Design review: an antibody Fv against an HNH domain-containing protein

The target is an HNH domain-containing protein from a Bacteroidota bacterium, possibly one domain of it. The binder is an antibody Fv, a paired heavy-chain and light-chain variable domain. Structures and rankings alike were computed, not measured; the binding effects may be plausible, but they remain predictions. Residues are numbered sequentially along each chain.

Target sequence: MKENDFLCPQCRGQLKPNNKIIFSVKTKDGSVGLMLLSPHLGEYSVVKHKSFKLIDGEHLEVYCPICHENLGDQHEHKDLAKVLMINGEDKEYEIVFSLIVGQKCTYKVLGEDVEPFGEDADEYFNFWGEAPAY

Starting design: VH: EVQLVESGGVLVKPGGSLKLSCAASGFDFDDHSMSWVRQTPEKRLEWVATITGSGINTYYTDDVKGRFTVSRDNARNNLFLQMSHLRSEDTGIYYCSRNRRLTTFRFWGRGTTLTVSS VL: DIQMTQSPTSLSVSVGETVTITCRISENVKNAVAWYQQKEGKSPQLLVYAADKLADGVPSRFSGSGSGTQYSLKINSLQSEDFGNYYCQHAYGALITFGGGTKVEIK

Modelled complex:
């Protein structure tokens, strides 16, 4: 098997039932909707209902659609969220991505290794030196 | 356990080309970012290049952009540094590093010496 | 360009003394600072990462501190095996820079 599975870090529910990763999302103004993202790291296409509007630069709340866990990782950085990825060789990675609309950065993490993706990946490089972001 | 063995350093004339190698063992090579760090004859340390575990991302110090290419062969556990248009300022000991995260050099090899001189 | 000044350039000290080495950086690097030790004829070894965290196997007489633009490495009760060169290193984005080094030698 060569395809990656994506899991909620809390419930381990499968987040990619087909070719899209599914999140439940809440905007700052309280609007709620589903957001379907590419499973290919470094691709930032978004599928959502046209009535669910996202504002560039807005901090989103992103939830597991199964167990409703807030995927934001308050311990690591307030603007980042985390899911798990299992590759075809059973290696489990943490996938860290931005909660800021329009910010194109994703990080594949295994132990001490960090693989950055996206044109905005430099935004969080100092965090990966383990300095707290306040 | 973790072993990093650099090779390929020699005397080269200015303008020349050279490929350095680093053989890695004792860990899952493709799970770690790797770097080249050089030490000048004046004992200054200079970061040269970093490559992520997958090999997708590479980063270079400004001095070497366009002249040096870092690469890796994850099937054979080798890290490489292809150098061209060498200058006398490139003279030094070249260390292979297994990084902690992207920017910290956790394990260092013993180095291979490059001399660029007419 | 980020400037990095490591001081002092050299120290002449006796076993048992306390040593402090300082690294000043022209930008706030948010604790993305590491310290390395290099003994004569050897490769560098990581001592401290993330400004204040000791690498595995490093004796507790070593400590790192600082924030913002100034960081320090402290060696309490220096031992004979601690003589050598010390380097700070910072990261700012993908840019990695070392300080000029500090030679710690026996008085």
């Amino acid at each position: 098997m060569k395809e990656n599975d994506f899991l909620c870090p809390q419930c381990r529910g499968q987040l990619k039932p087909n070719n899209k990763i599914i999140f439940s999302v809440k905007t700052k103004d309280g609007s709620v909707g589903l957001m379907l993202l590419s499973p290919h790291l470094g691709e930032y296409s978004v599928v959502k209902h046209k009535s669910f509007k996202l504002i560039d630069g807005e901090h989103l709340e992103v939830y597991c659609p199964i167990c409703h866990e807030n995927l934001g990782d308050q311990h690591e950085h307030k603007d980042l969220a985390k899911v798990l990825m299992i590759n075809g060789e059973d290696k489990e990675y943490e996938i860290v991505f931005s909660l800021i609309v329009g910010q194109k950065c994703t990080y594949k993490v295994l132990g001490e290794d960090v693989e950055p993706f996206g044109e905005d990946a430099d935004e969080y490089f100092n965090f990966w030196g383990e300095a707290p972001a306040y | 356990e973790v072993q990093l063995v650099e090779s390929g350093g020699v005397l080269v004339k200015p303008g020349g080309s050279l490929k350095l190698s680093c053989a890695a063992s004792g860990f899952d090579f493709d799970d770690h970012s790797m770097s080249w760090v050089r030490q000048t004859p004046e004992k200054r340390l200079e970061w040269v290049a970093t490559i992520t575990g997958s090999g997708i991302n590479t980063y270079y110090t400004d001095d070497v952009k366009g002249r040096f290419t870092v690469s890796r062969d994850n099937a054979r556990n080798n890290l490489f540094l292809q150098m061209s248009h060498l200058r006398s300022e490139d003279t030094g000991i070249y260390y292979c590093s297994r990084n902690r995260r992207l920017t910290t050099f956790r394990f260092w090899g013993r180095g291979t010496t490059l001399t660029v001189s007419s | 360009d980020i400037q990095m000044t490591q001081s002092p350039t050299s120290l002449s000290v006796s076993v048992g003394e306390t040593v402090t080495i300082t690294c000043r950086i022209s930008e706030n690097v948010k604790n993305a600072v590491a310290w390395y030790q290099q003994k004569e004829g050897k490769s560098p070894q990581l001592l401290v990462y993330a400004a204040d965290k000791l690498a595995d196997g490093v004796p507790s007489r070593f400590s790192g501190s600082g924030s913002g633009t100034q960081y320090s490495l402290k060696i309490n009760s220096l031992q004979s095996e601690d003589f050598g060169n010390y380097y700070c290193q910072h990261a700012y984005g993908a840019l990695i820079t070392f300080g000029g080094g500090t030679k710690v030698e026996i008085k």

In its modelled pose, the starting design sat on a target strand running from L110 to P116 and on a helical stretch around F125 to E130. The heavy chain made most of the contacts. Its D31 formed a salt bridge with target K91, while S33 hydrogen-bonded to target D113. T52, S54 and N57 gathered around target E115, and R101 paired backbone to backbone with target E112. Heavy-chain L102 packed against target V114, P116 and F125. The light chain added A50 against target E130, a backbone hydrogen bond from G93 to target N126, and A94 against target F125. This design was the first baseline, and each step below was compared with the baseline of its moment.

1. The first step combined heavy-chain D30G and D31E with light-chain A94V. D30 had no steady target contact, D31 held its salt bridge with target K91 and packed on L110, and A94 lay against target F125. The variant was predicted to rank about the same, so the baseline stayed as it was. E31 kept both contacts and added a hydrogen bond to target Y93, V94 still packed on F125, and G30 touched nothing steadily. The likely reason is that the charge at 31 and the nonpolar character at 94 were both preserved.

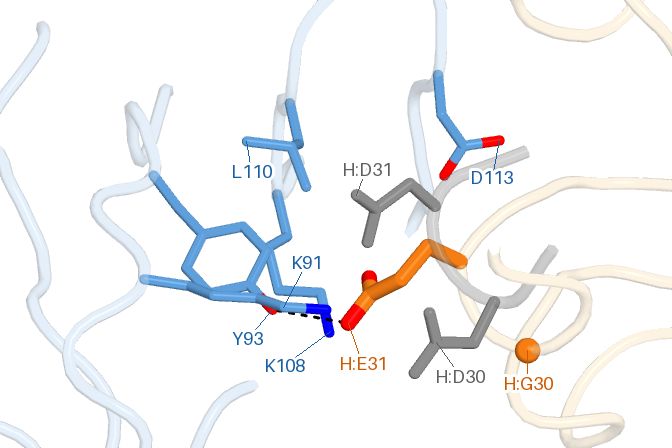
Heavy-chain D31E and D30G near target K91, Y93 and L110, with old side chains gray, new ones orange and target residues blue. Only one of the repeated predictions is pictured each time, with dashes for its possible hydrogen bonds; only those that persist from model to model count as bonds in the text.

2. Here heavy-chain T104I was paired with light-chain G93K. T104 had no steady contact; G93 gave the backbone hydrogen bond to target N126. The pair was predicted to rank better, and both mutations entered the baseline. I104 now packed on target G129, while K93 packed on D122 and formed a salt bridge with E123. Elsewhere, heavy-chain D31 lost its packing on L110 and S33 its backbone hydrogen bond to D113. A positive lysine plausibly suits this acidic patch, though its share cannot be separated from that of I104.

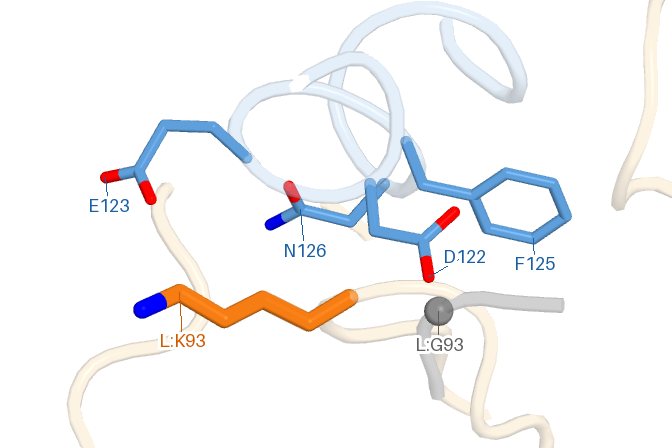
Light-chain G93K near target D122, E123 and N126.

3. Three heavy-chain mutations came together: I56Y, R98Y and T103G. I56 only grazed target E115, R98 formed a salt bridge with E112, and T103 packed on F125. The prediction ranked far worse, leaving the baseline unchanged. The model offered no placement firm enough to read new contacts from. Tyrosine cannot replace arginine's positive charge opposite E112, which may have contributed, but the three changes were not separated.

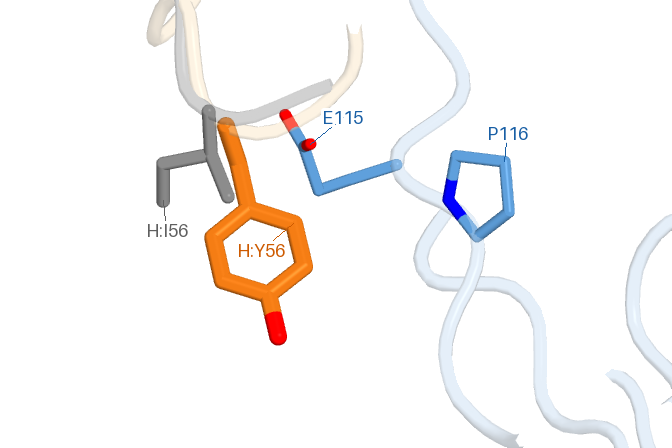
Heavy-chain I56Y near target E115 and P116, with the variant laid onto the earlier design's pose.

4. This step joined heavy-chain D31I to light-chain K30Y and K93Y. D31 lightly touched target K91, E112 and D113, K30 brushed H77, and K93 held D122 and E123. The result was predicted to rank far worse, and the baseline was kept. Again no pose was reliable enough to describe. One plausible factor is the loss of charge at heavy-chain 31 and light-chain 93, both of which had faced oppositely charged target residues.

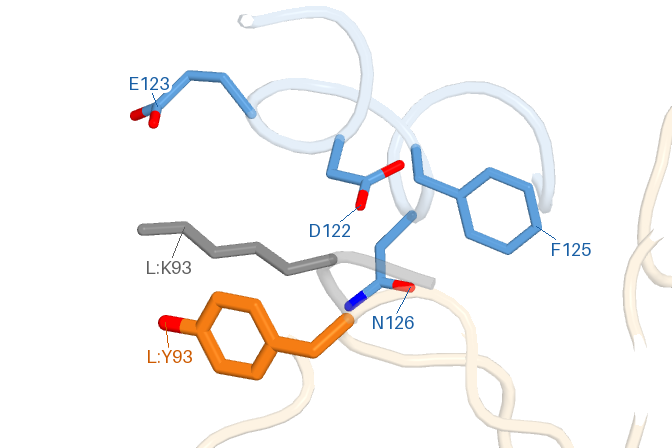
Light-chain K93Y near target D122, E123 and N126.

5. Heavy-chain R101I was tested with light-chain N31K and V33S. R101 paired with target E112 through its backbone, while its side chain hydrogen-bonded to the backbone of G111 and packed on E112, V114 and W128. Neither light-chain residue had a steady contact. The variant was predicted to rank worse and was not carried forward. I101 kept the backbone pairing and packed on E112, W128 and P132, but lost G111 and V114. K31 grazed G129 and E130, and S33 in the light chain touched nothing steadily. Heavy-chain S33 regained its backbone bond to D113, whereas T103 lost F125. Isoleucine's side chain cannot hydrogen-bond, which may account for part of the drop.

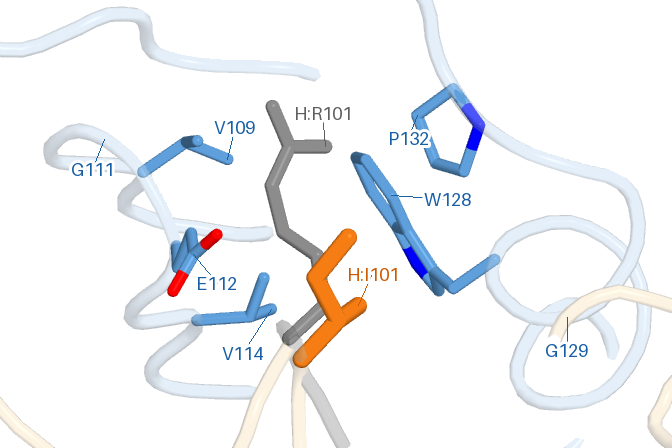
Heavy-chain R101I near target G111, E112, V114 and W128.

6. Two heavy-chain mutations followed, T52I and R101W. T52 hydrogen-bonded to target E115 and packed on it; R101 had the contacts described in the previous step. Together they were predicted to rank far worse, so the baseline stood. No dependable pose emerged. Isoleucine cannot supply the hydrogen bond that T52 gave E115, a likely but unisolated cost.

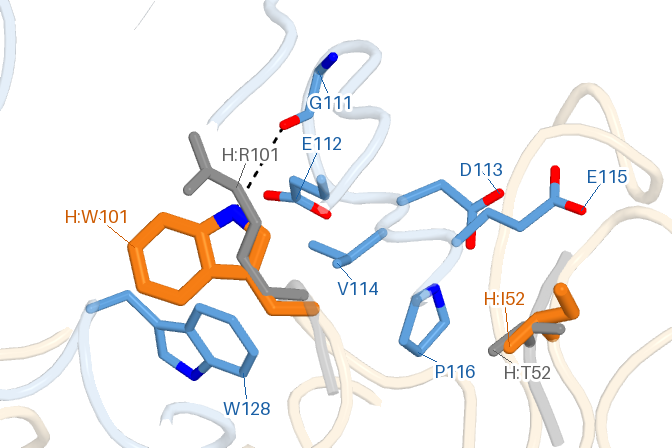
Heavy-chain R101W and T52I near target G111, E112, E115 and W128.

7. Heavy-chain I104T, a return to the starting residue, came with light-chain A94N and L95I. I104 packed on target G129, A94 packed on F125, and L95 had no steady contact. The prediction ranked far worse, and none of the three was adopted. The new contacts could not be read with confidence. Asparagine is more polar than alanine and may fit less well against F125.

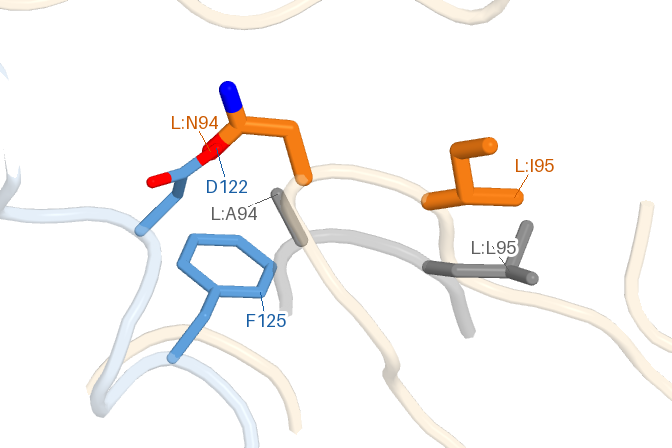
Light-chain A94N and L95I near target D122 and F125.

8. Heavy-chain I104T appeared again, this time with light-chain A94P. The old residues packed on target G129 and F125 respectively. This pair was predicted to rank worse, though not as badly as the previous step, and the baseline held. Neither T104 nor P94 made a steady contact, and heavy-chain T103 also lost F125, while S33 regained its backbone bond to D113. Threonine is more polar than isoleucine, which may explain the lost packing on G129.

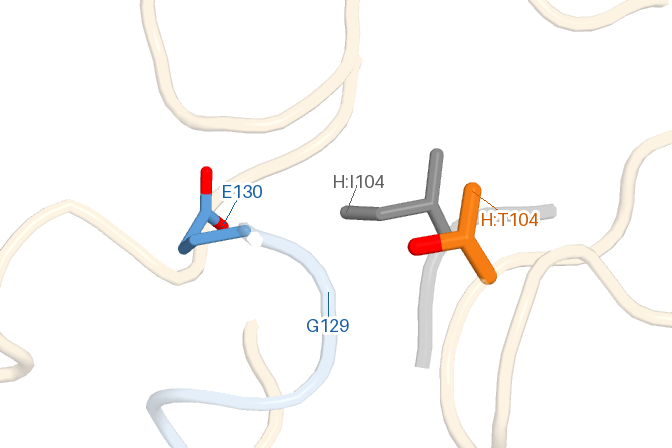
Heavy-chain I104T near target G129 and E130.

9. The heavy chain took Y59T, R100K and T103H. Y59 and T103 both packed on target F125, and R100 packed on E112 and A131. The outcome was predicted to rank worse; the baseline did not change. T59 lost its contact and H103 kept F125, while K100 packed on E112 and formed a salt bridge with it. D31 packed on L110 again, S33 regained its bond to D113, and light-chain A91 reached F125, but R101 lost its side-chain bond to G111 and its packing on E112. Losing the aromatic ring of Y59 beside F125 is a plausible cost.

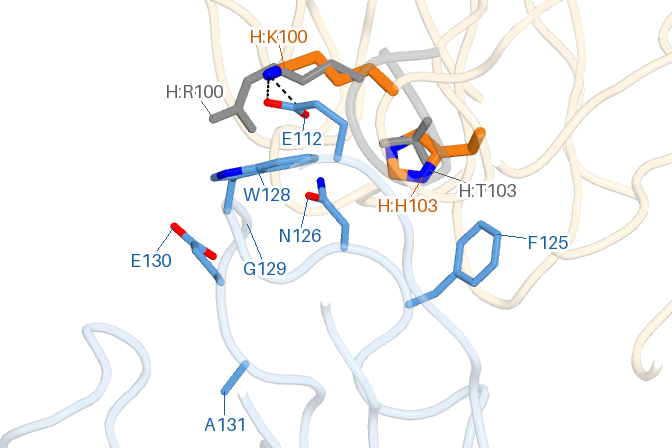
Heavy-chain T103H and R100K near target E112, F125 and A131.

10. Heavy-chain R101K was combined with light-chain A32R. R101 had its full set of contacts around target E112, and A32 packed on N126. The pair was predicted to rank far worse and was set aside. No trustworthy pose came with it. Lysine keeps the positive charge at 101, so charge loss there cannot be the explanation; the much larger side chain at light-chain 32 may have mattered.

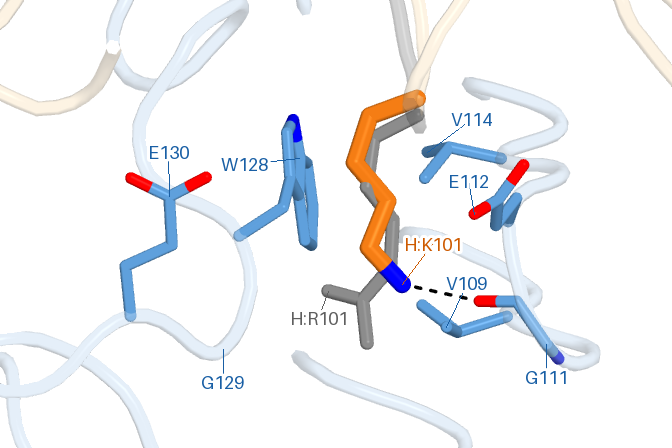
Heavy-chain R101K near target G111, E112, V114 and W128.

11. This step brought heavy-chain I56Y and R100W together with light-chain A94L. I56 grazed target E115, R100 packed on E112 and A131, and A94 packed on F125. The predicted rank was level with the baseline, which therefore remained. Y56 packed on E115, W100 on E112 and W128, and L94 on F125. Heavy-chain S33 regained its bond to D113, but light-chain A32 lost N126 and K93 lost both D122 and E123. The added aromatic packing may have offset those losses.

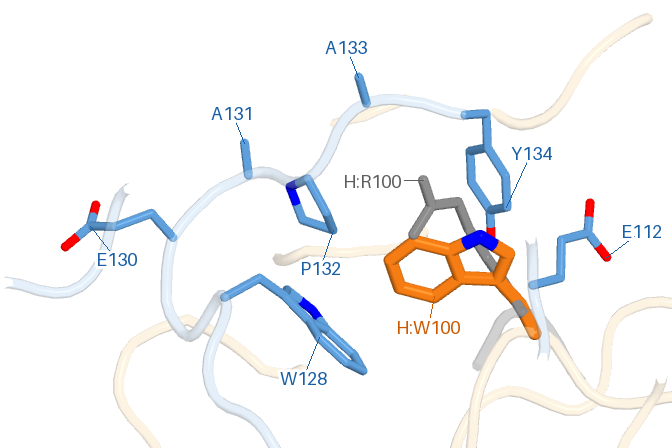
Heavy-chain R100W near target E112, W128 and A131.

12. Heavy-chain S33G and R101G were joined by light-chain A94S. S33 lightly touched target D113, R101 again had its backbone pairing and side-chain contacts, and A94 packed on F125. The trio was predicted to rank better, and all three became part of the baseline. G33 made a backbone hydrogen bond to D113, G101 kept only the backbone pairing with E112, S94 still packed on F125, and heavy-chain R106 now packed on E112. Arginine's side-chain contacts thus seem dispensable in this combination, but the contacts do not explain why the rank rose.

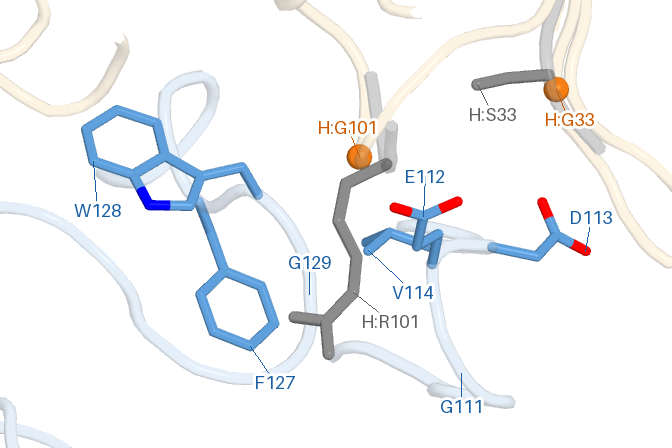
Heavy-chain R101G and S33G near target G111, E112, D113 and W128.

13. Heavy-chain I56K was tested with light-chain K30E and Y49S. I56 grazed target E115, K30 had no steady contact, and Y49 packed on W128. The combination was predicted to rank better, and all three mutations were carried forward. E30 hydrogen-bonded to target H77, K56 still only grazed E115, and S49 lightly touched G129 and E130. Heavy-chain R100 also packed on G129. The new polar contact at H77 may have helped, though no mutation was tested alone.

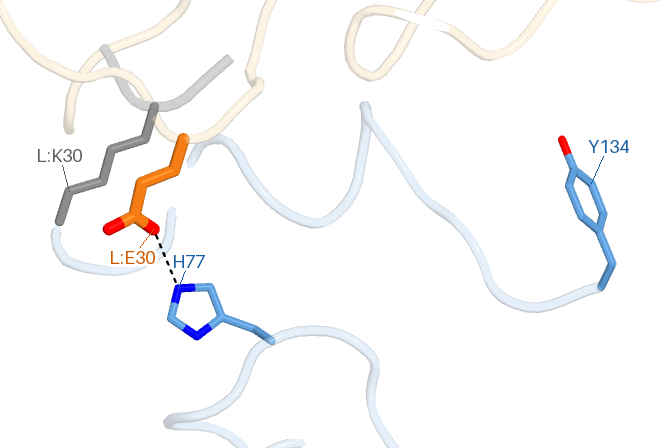
Light-chain K30E near target H77 and Y134.

14. Heavy-chain G101H and L102F were paired with light-chain S94L. G101 held the backbone pairing with target E112, L102 packed on V114, P116 and F125, and S94 packed on F125. The variant was predicted to rank far worse, and the baseline was retained. No new contacts could be assigned. All three replacements are larger than the residues they displaced, so crowding is a possible cause.

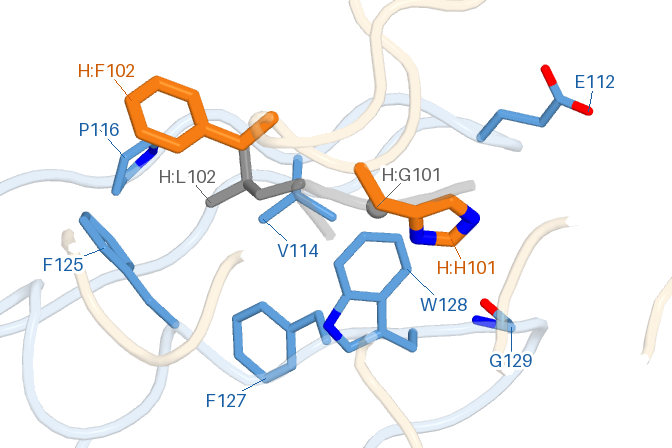
Heavy-chain G101H and L102F near target E112, V114, P116 and F125.

15. Heavy-chain H32D came with L102G. H32 lightly touched target E112 and D113, and L102 packed on V114, P116 and F125. Together they were predicted to rank far worse, so the baseline was unchanged. The pose was too uncertain to interpret. Glycine has no side chain to fill leucine's nonpolar role, a probable contributor.

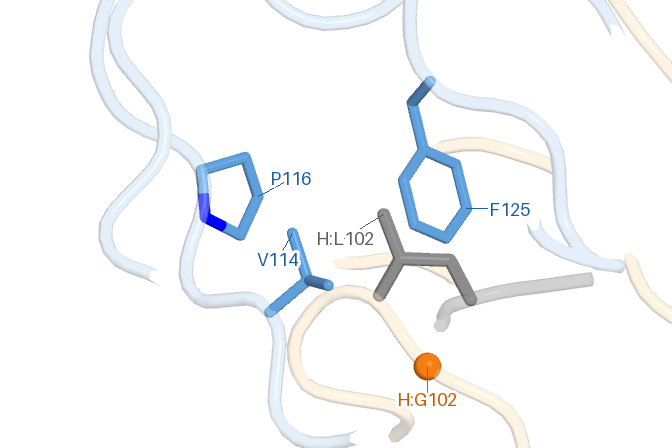
Heavy-chain L102G near target V114, P116 and F125.

The best design overall was the one from step 13. It was predicted to rank far better than the starting design, with moderate confidence in its interface.

Final design: VH: EVQLVESGGVLVKPGGSLKLSCAASGFDFDDHGMSWVRQTPEKRLEWVATITGSGKNTYYTDDVKGRFTVSRDNARNNLFLQMSHLRSEDTGIYYCSRNRGLTIFRFWGRGTTLTVSS VL: DIQMTQSPTSLSVSVGETVTITCRISENVENAVAWYQQKEGKSPQLLVSAADKLADGVPSRFSGSGSGTQYSLKINSLQSEDFGNYYCQHAYKSLITFGGGTKVEIK

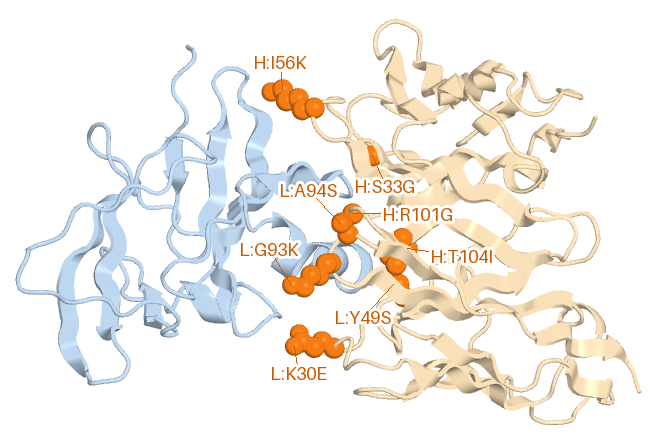
The whole final complex, with the target pale blue, the binder pale orange and the side chains that differ from the start shown as orange spheres.

The predictions favor a binder that answers an acidic strand and a nearby aromatic residue. Around target E115, small polar side chains at heavy-chain 52, 54 and 57 supplied hydrogen bonds, and T52I belonged to a variant that fell sharply. Around target F125, heavy-chain Y59 and L102 carried nonpolar and aromatic packing. Both replacements of L102, by phenylalanine and by glycine, sat in variants that ranked far worse, so leucine is the safer choice.

Heavy-chain 31 favored a negative charge facing target K91: glutamate was tolerated, while isoleucine appeared in a failed combination. At heavy-chain 101, the backbone pairing with target E112 persisted with arginine, isoleucine and glycine, but only glycine came with a better rank; tryptophan, lysine and histidine all came with far worse ones. Isoleucine at heavy-chain 104 looked preferable to threonine, though always alongside other changes.

On the light chain, lysine at 93 suited target D122 and E123, yet one variant held its rank without those contacts. Glutamate at 30 gave a hydrogen bond to target H77. Position 94 accepted alanine, valine and serine, and leucine in one of two settings; asparagine and proline accompanied losses. What the predictions advise against is removing charge opposite a charged partner, stripping packing from target F125, or adding bulk at heavy-chain 101. Because the mutations were tested in groups, each of these lessons is a lead to be checked singly.